The target is the transcriptional activator protein CzcR from Fundidesulfovibrio, possibly just one domain of it.

Target sequence: MRVLLVEDEIAHRLLMQRSLRDLCQTDVAVNGQEAVAAFELAHKEGEPYDLVLLDLEMPVMDGQQALKAIRSLEKALGVPPGREVPTLVITAHDDQRNVCDAFFKGLATGYLVKPVRMADLRAHMAQLGLA

Starting minibinder: QSMVDRQLEYIEKGPGDDPELLIEFIKYLKEELGDDEEVDFENMSIDELKELNKKLFRKYAAQQ

Predicted structure:
Amino acid sequence: MRVLLVEDEIAHRLLMQRSLRDLCQTDVAVNGQEAVAAFELAHKEGEPYDLVLLDLEMPVMDGQQALKAIRSLEKALGVPPGREVPTLVITAHDDQRNVCDAFFKGLATGYLVKPVRMADLRAHMAQLGLA
Amino acid sequence: QSMVDRQLEYIEKGPGDDPELLIEFIKYLKEELGDDEEVDFENMSIDELKELNKKLFRKYAAQQ
């Protein structure tokens, strides 16, 4: 299973990578621009990501823009409706509006509240058919 | 089959027992739909919040 982790804060990124190392192959993007480039490259190489973990709080290109760009890229690549990559957005408690935007306008498939607990992540992955 | 079906399943199972997020989803959907009917959130169970969410989401998705 290939996971794209989109996270700009180094401590959280390292914790997530450590927590995920026994479950999946994890690539990292530190902003939305890197996330889009990584997503496109993986698709062109024939090894697309199975899951995107997206932190909504990023300074250069916010998570909403990254999610919209990934969805637009999937459409351009011919990904059928219903086969879009599952995307779990990661948010702080006080960002409930951002969760709504990502879910209803960005077609996120779920969300995780910081601090991300591995039990919660595994439960969401199981609901998505990934674990 | 669709992303809508996946999102409905997440509303039912994913948020679990987080009424604040369920309420925020309802408020968002009502705003997008132009639905100004008042809702007494303080007297709604988690299951009632989930059912209202799914009802509003299906209506929202049908307009997209």

All structures and effects of edits described here are computational predictions, not measurements.

## Step 1

Does E9S+Y10S+P15W improve or worsen predicted binding?

Result: It worsens it greatly, and the model cannot place the variant reliably. In the starting design, binder Tyr10 on helix 1 rests against target Gly110 and His124, while Glu9 and the loop residue Pro15 make little contact. Losing the aromatic ring is a plausible cause, but the edits cannot be separated.

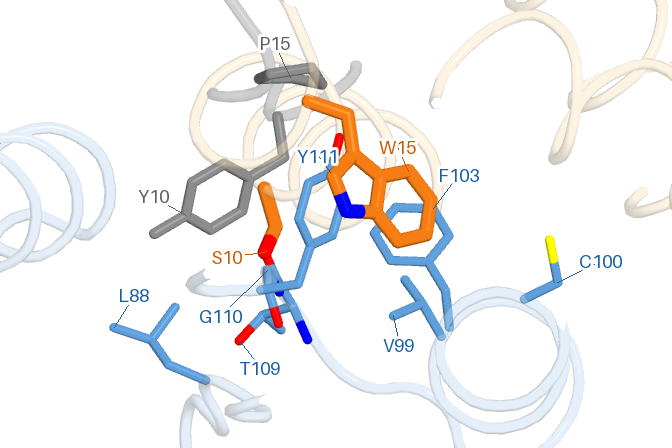
Y10S and P15W laid onto the earlier pose near target Phe103, Thr109, Gly110 and Tyr111, with old side chains gray, new ones orange and target residues blue. Dashes in these pictures mark polar contacts in a single prediction; some don't hold up in repeat predictions, and the text doesn't count them.

## Step 2

Is M3R predicted to disrupt association with the target?

Result: Yes, association suffers. Binder Met3, early in helix 1, lies against target Glu84, Leu107 and Thr109. Arginine forms a salt bridge with Glu84 but moves toward Pro81 and Gly82, and binder Gln7 loses its hydrogen bond to target Ala108. The charge pair apparently cannot repay the lost packing.

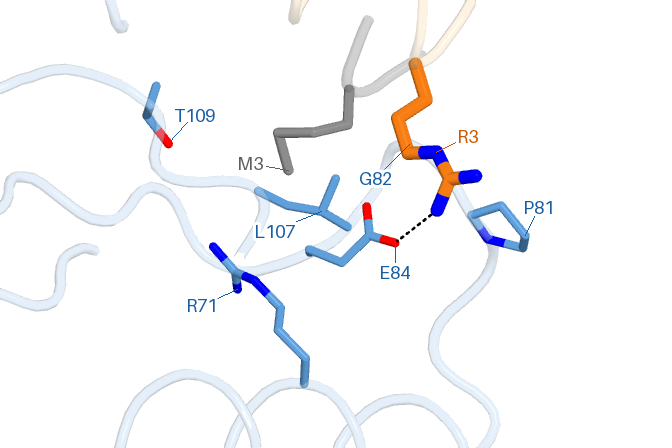
M3R near target Pro81, Gly82, Glu84, Leu107 and Thr109.

## Step 3

If the current lead acquires S2Q+K13L+F57M, which way does predicted binding move?

Result: Downward. Binder position 2 stays peripheral, and Leu13 loses the backbone hydrogen bond that Lys13 makes to target Gln127. On helix 3, Met57 touches target Phe103 as well as Phe104, but binder Tyr60 loses its hydrogen bond to the Phe104 backbone. No single edit can be blamed.

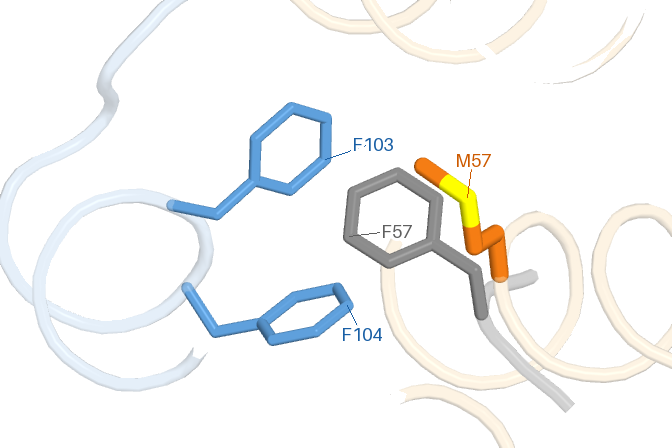
F57M beside target Phe103 and Phe104.

## Step 4

Does Y28R strengthen predicted binding?

Result: No, binding gets weaker. Binder Tyr28 on helix 2 covers target Arg97, Cys100, Asp101 and Phe104 and hydrogen-bonds to Asp101. Arginine pairs with Asp101 but covers less surface and brings positive charge near target Lys105. The salt bridges of binder Glu31 and Glu32 also vanish, suggesting that a neutral ring better suits this mixture of charges.

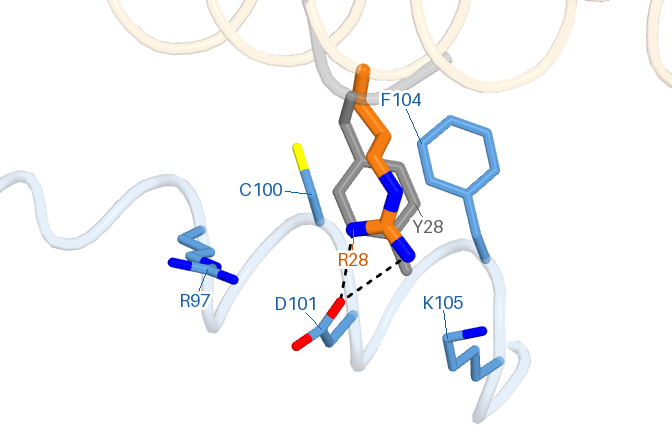
Y28R among target Arg97, Cys100, Asp101, Phe104 and Lys105.

## Step 5

Is Q7M+E9F+E32I expected to help or harm binding?

Result: It harms it severely, leaving no dependable model of the complex. Binder Gln7 on helix 1 normally hydrogen-bonds to the backbone of target Phe103 and Ala108, Glu32 on helix 2 pairs with target Lys105, and Glu9 only grazes target Gln127. Hydrophobic replacements cannot supply those polar interactions, which may explain the drop.

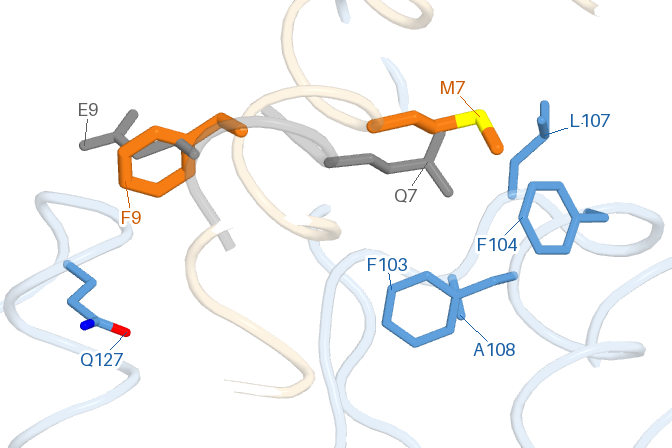
Q7M and E9F with target Phe103, Ala108 and Gln127.

## Step 6

Does D17I disrupt the modelled association?

Result: No, it promotes association, and the edit joins the current lead. Neither aspartate nor isoleucine at this binder loop position touches the target consistently, so direct contacts do not explain the gain. Nearby Pro15 now meets target Ala123, perhaps because the loop settles differently.

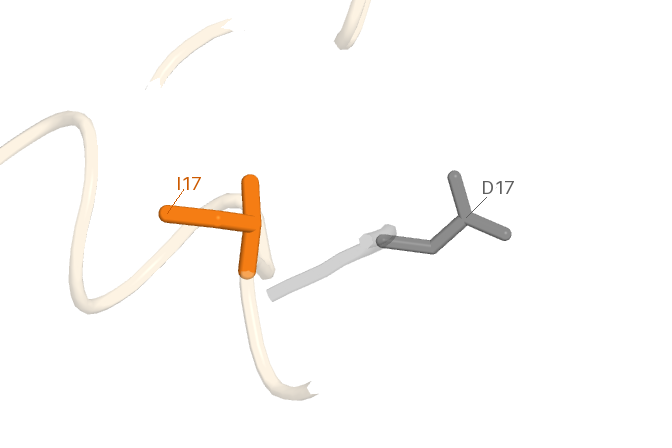
D17I, with the old binder laid onto the new pose and no target residue close enough to draw.

## Step 7

With L29N added to the current lead, where does predicted binding go?

Result: Down. Binder position 29 on helix 2 touches target Phe104 with either side chain, and contacts elsewhere are both gained and lost. A polar amide is probably a poorer partner than leucine for the nonpolar ring.

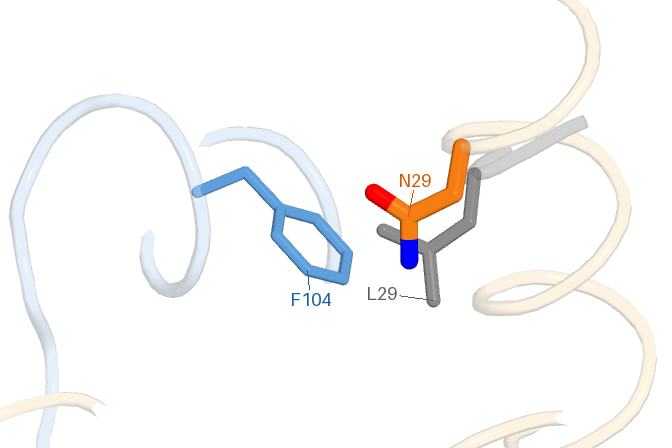
L29N beside target Phe104.

## Step 8

Is E32N predicted to tighten binding?

Result: No, binding becomes far weaker, and the binder's placement is uncertain. Neutral, shorter asparagine cannot reproduce the salt bridge from binder Glu32 to target Lys105. This lone edit suggests that the pair matters, and that losing Glu32 could have been enough to cause the drop in step 5.

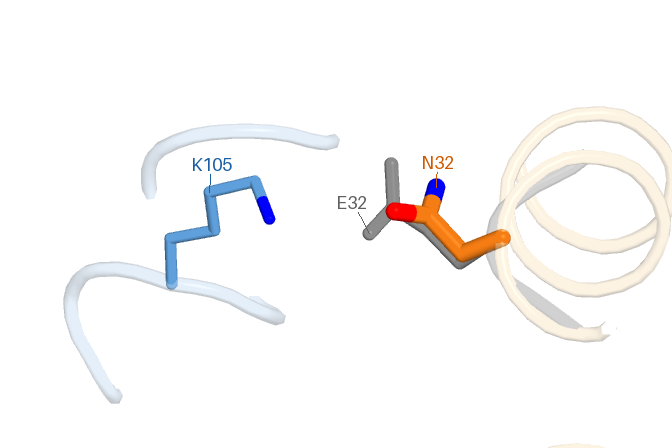
E32N laid onto the earlier pose beside target Lys105.

## Step 9

Does R6F+Q7L+Y28Q make predicted binding better or worse?

Result: Much worse, with no trustworthy arrangement of the two proteins. Binder Arg6 only brushes the target around Thr109. The other edits remove both the Gln7 amide that bonds to the target backbone and the Tyr28 ring that spans a target helix. Either loss could contribute.

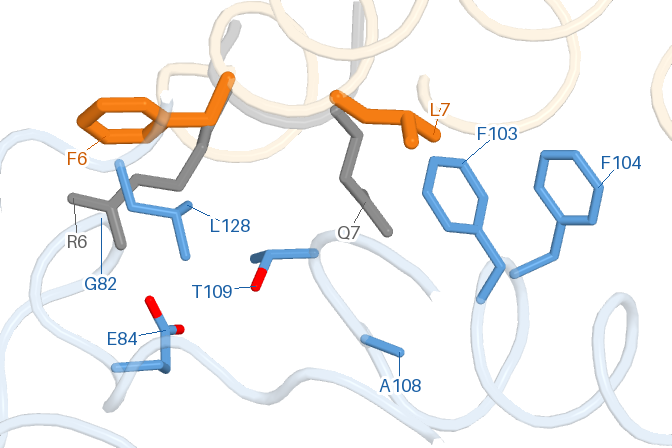
R6F and Q7L laid onto the earlier pose near target Glu84, Phe103, Ala108 and Thr109.

## Step 10

Is F25M expected to interfere with association?

Result: No, association improves, and the current lead takes on the edit. Binder Phe25 on helix 2 sits against target Val99, Cys100, Phe103 and Phe104, and methionine keeps all but Val99. Binder Leu21 now reaches target Gln96, and binder Glu24 reaches Cys100. A flexible hydrophobic chain may let the helix seat more comfortably than a rigid ring does.

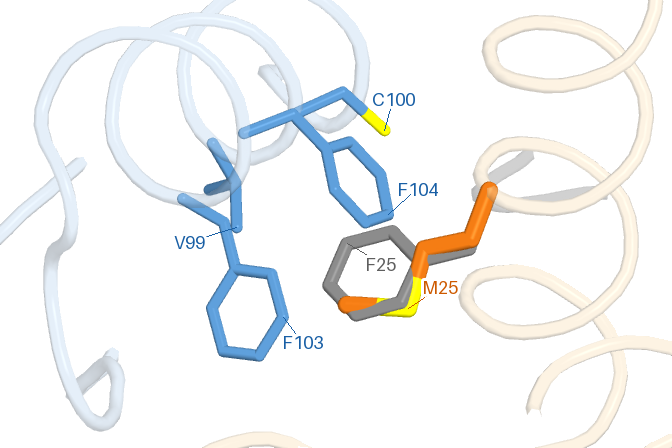
F25M against target Val99, Cys100, Phe103 and Phe104.

## Step 11

Suppose the current lead gains E9Y+P15F+E20Q: how does predicted binding respond?

Result: It falls sharply. In the binder's loop, Phe15 keeps proline's contacts with target Ala123 and His124 and adds Asp120. However, binder Tyr9 loses a backbone hydrogen bond to target Gln127, and binder Gln20 hardly reaches target Gln96. Binder Met3, Gln7 and Tyr10 all lose contacts, suggesting that the combination unsettles helix 1.

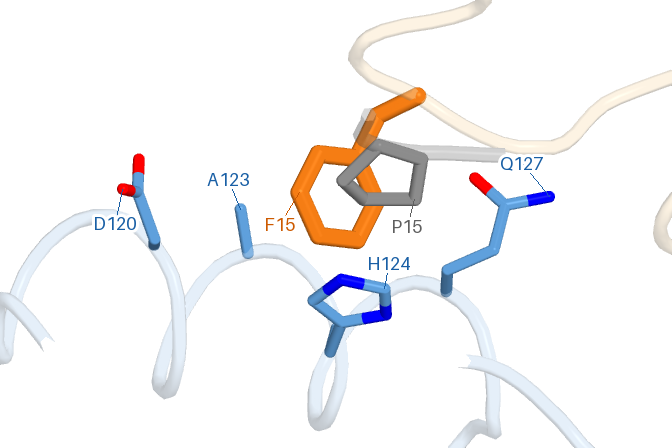
P15F near target Asp120, Ala123, His124 and Gln127.

## Step 12

Does Q7H make the modelled binding stronger?

Result: No, it weakens it. Binder His7 keeps the hydrogen bonds to the backbone of target Phe103 and Ala108 and also touches Leu107, so its own contacts do not explain the decline. Binder Met3, Ile11 and Leu21 lose packing, possibly because the ring shifts the binder.

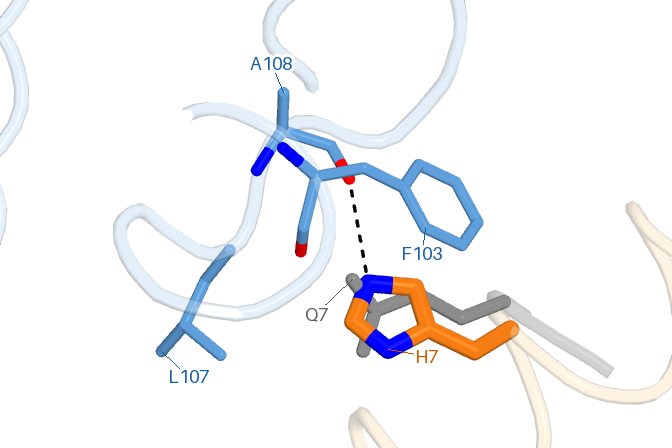
Q7H beside target Phe103, Leu107 and Ala108.

## Step 13

Does E24L+E31Q+E32D raise or lower predicted affinity?

Result: It lowers it steeply. On binder helix 2, Leu24 still touches target Gln96 and Cys100, but neither it nor Gln31 can keep a salt bridge to target Arg97. Binder Asp32 retains its charge yet scarcely reaches target Lys105. Together, the losses suggest that this basic patch needs acids with glutamate's length.

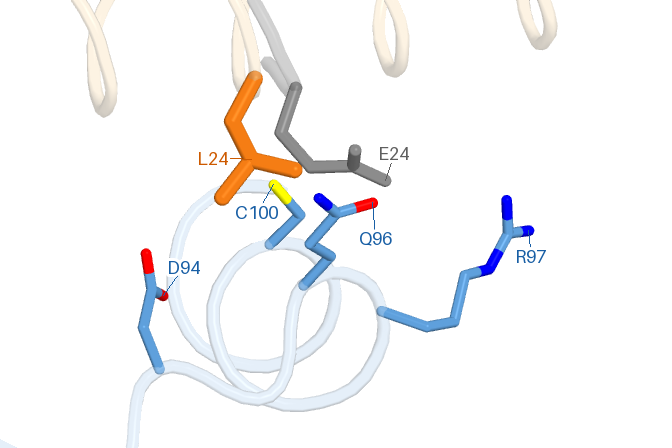
E24L near target Asp94, Gln96, Arg97 and Cys100.

## Step 14

Does G16S+E20S+L21M disturb the predicted association?

Result: No, it favors association, and all three edits enter the current lead. In the binder's loop, Gly16 only skims target Tyr111, whereas Ser16 packs against it and hydrogen-bonds to both Tyr111 and His124. On helix 2, Ser20 turns a contact with target Gln96 into a hydrogen bond, and Met21 adds target Val99 to leucine's contacts with Gln96 and Tyr111. Binder Tyr10 also gains a hydrogen bond to His124. The credit belongs to the set.

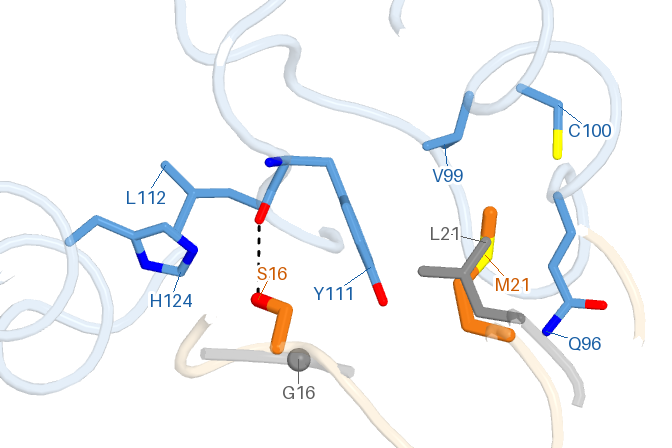
L21M and G16S near target Gln96, Val99, Tyr111 and His124.

## Step 15

If Q7N enters the current lead, which direction does predicted binding take?

Result: Downward. Binder Asn7 keeps the hydrogen bond to the backbone of target Phe103 but loses the one to Ala108. Considered alongside histidine, this suggests that glutamine offers both the reach and the slim shape this site prefers.

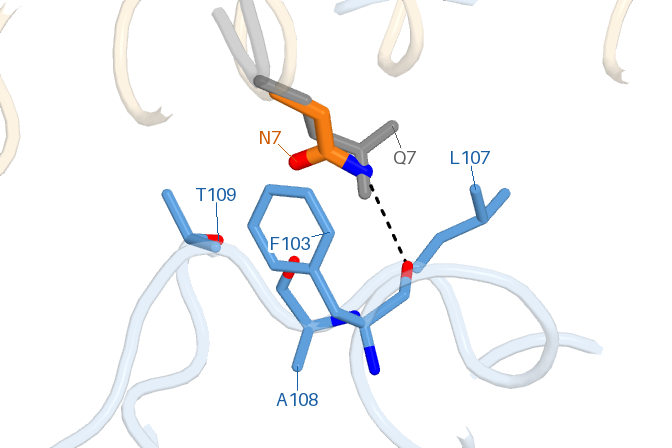
Q7N near target Phe103, Leu107, Ala108 and Thr109.

## Step 16

Is Q1F+P15D+E32D expected to strengthen binding?

Result: No, binding weakens greatly. Binder position 1 stays peripheral, Asp15 gives up proline's packing on target Ala123, His124 and Gln127, and Asp32 loses touch with target Lys105. Binder Ser16 also loses its hold on target Tyr111. Both the disturbed loop and the shortened acid are plausible causes.

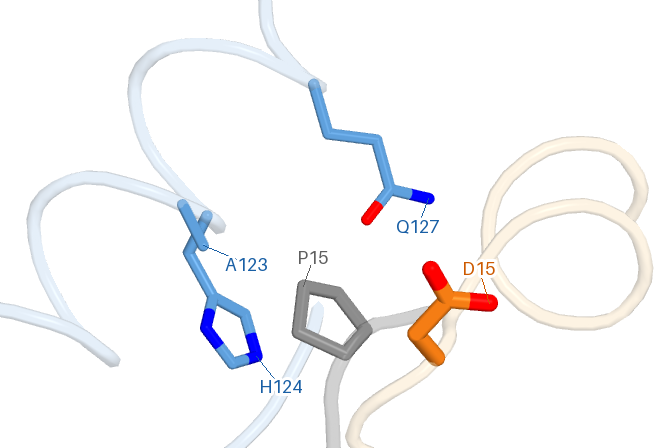
P15D near target Ala123, His124 and Gln127.

## What the predictions favor

The best design carries G16S+D17I+E20S+L21M+F25M. It is predicted to bind far better than the start, with a confidently modelled interface.

Final sequence: QSMVDRQLEYIEKGPSIDPSMLIEMIKYLKEELGDDEEVDFENMSIDELKELNKKLFRKYAAQQ

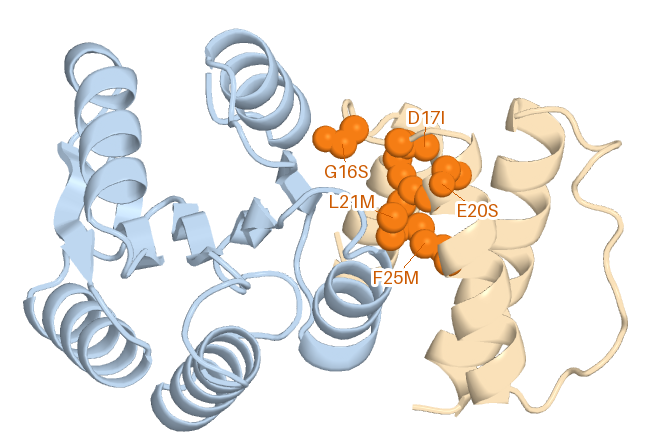
The final complex, with the target pale blue, the binder pale orange and side chains that differ from the start as orange spheres.

The predictions favor hydrophobic cover for target Phe103 and Phe104, supplied by binder Ile11, Met25, Leu29, Phe57 and Tyr60. Flexible methionine does better than phenylalanine at 25, and polar asparagine does worse than leucine at 29. At the edge, binder Met3 suits the patch around target Leu107 better than arginine.

Around this core, the target appears to want polar groups of the right length and shape. Binder Gln7 bonds to the backbone of target Phe103 and Ala108, and binder Tyr28 combines broad packing with a hydrogen bond to target Asp101. Binder Glu31 and Glu32 meet target Arg97 and Lys105, with the clearest evidence for Glu32.

Near target Tyr111 and His124, the favored arrangement is binder Tyr10, Pro15 and Ser16, with Ser20 and Met21 reaching target Gln96, although these positions were only edited in groups. Binder Ile17 seems to help indirectly.

The predictions argue against shortening or neutralizing binder Glu32, replacing Gln7, or putting positive charge near target Lys105. An added contact or salt bridge is no assurance of better predicted binding when neighboring interactions are lost.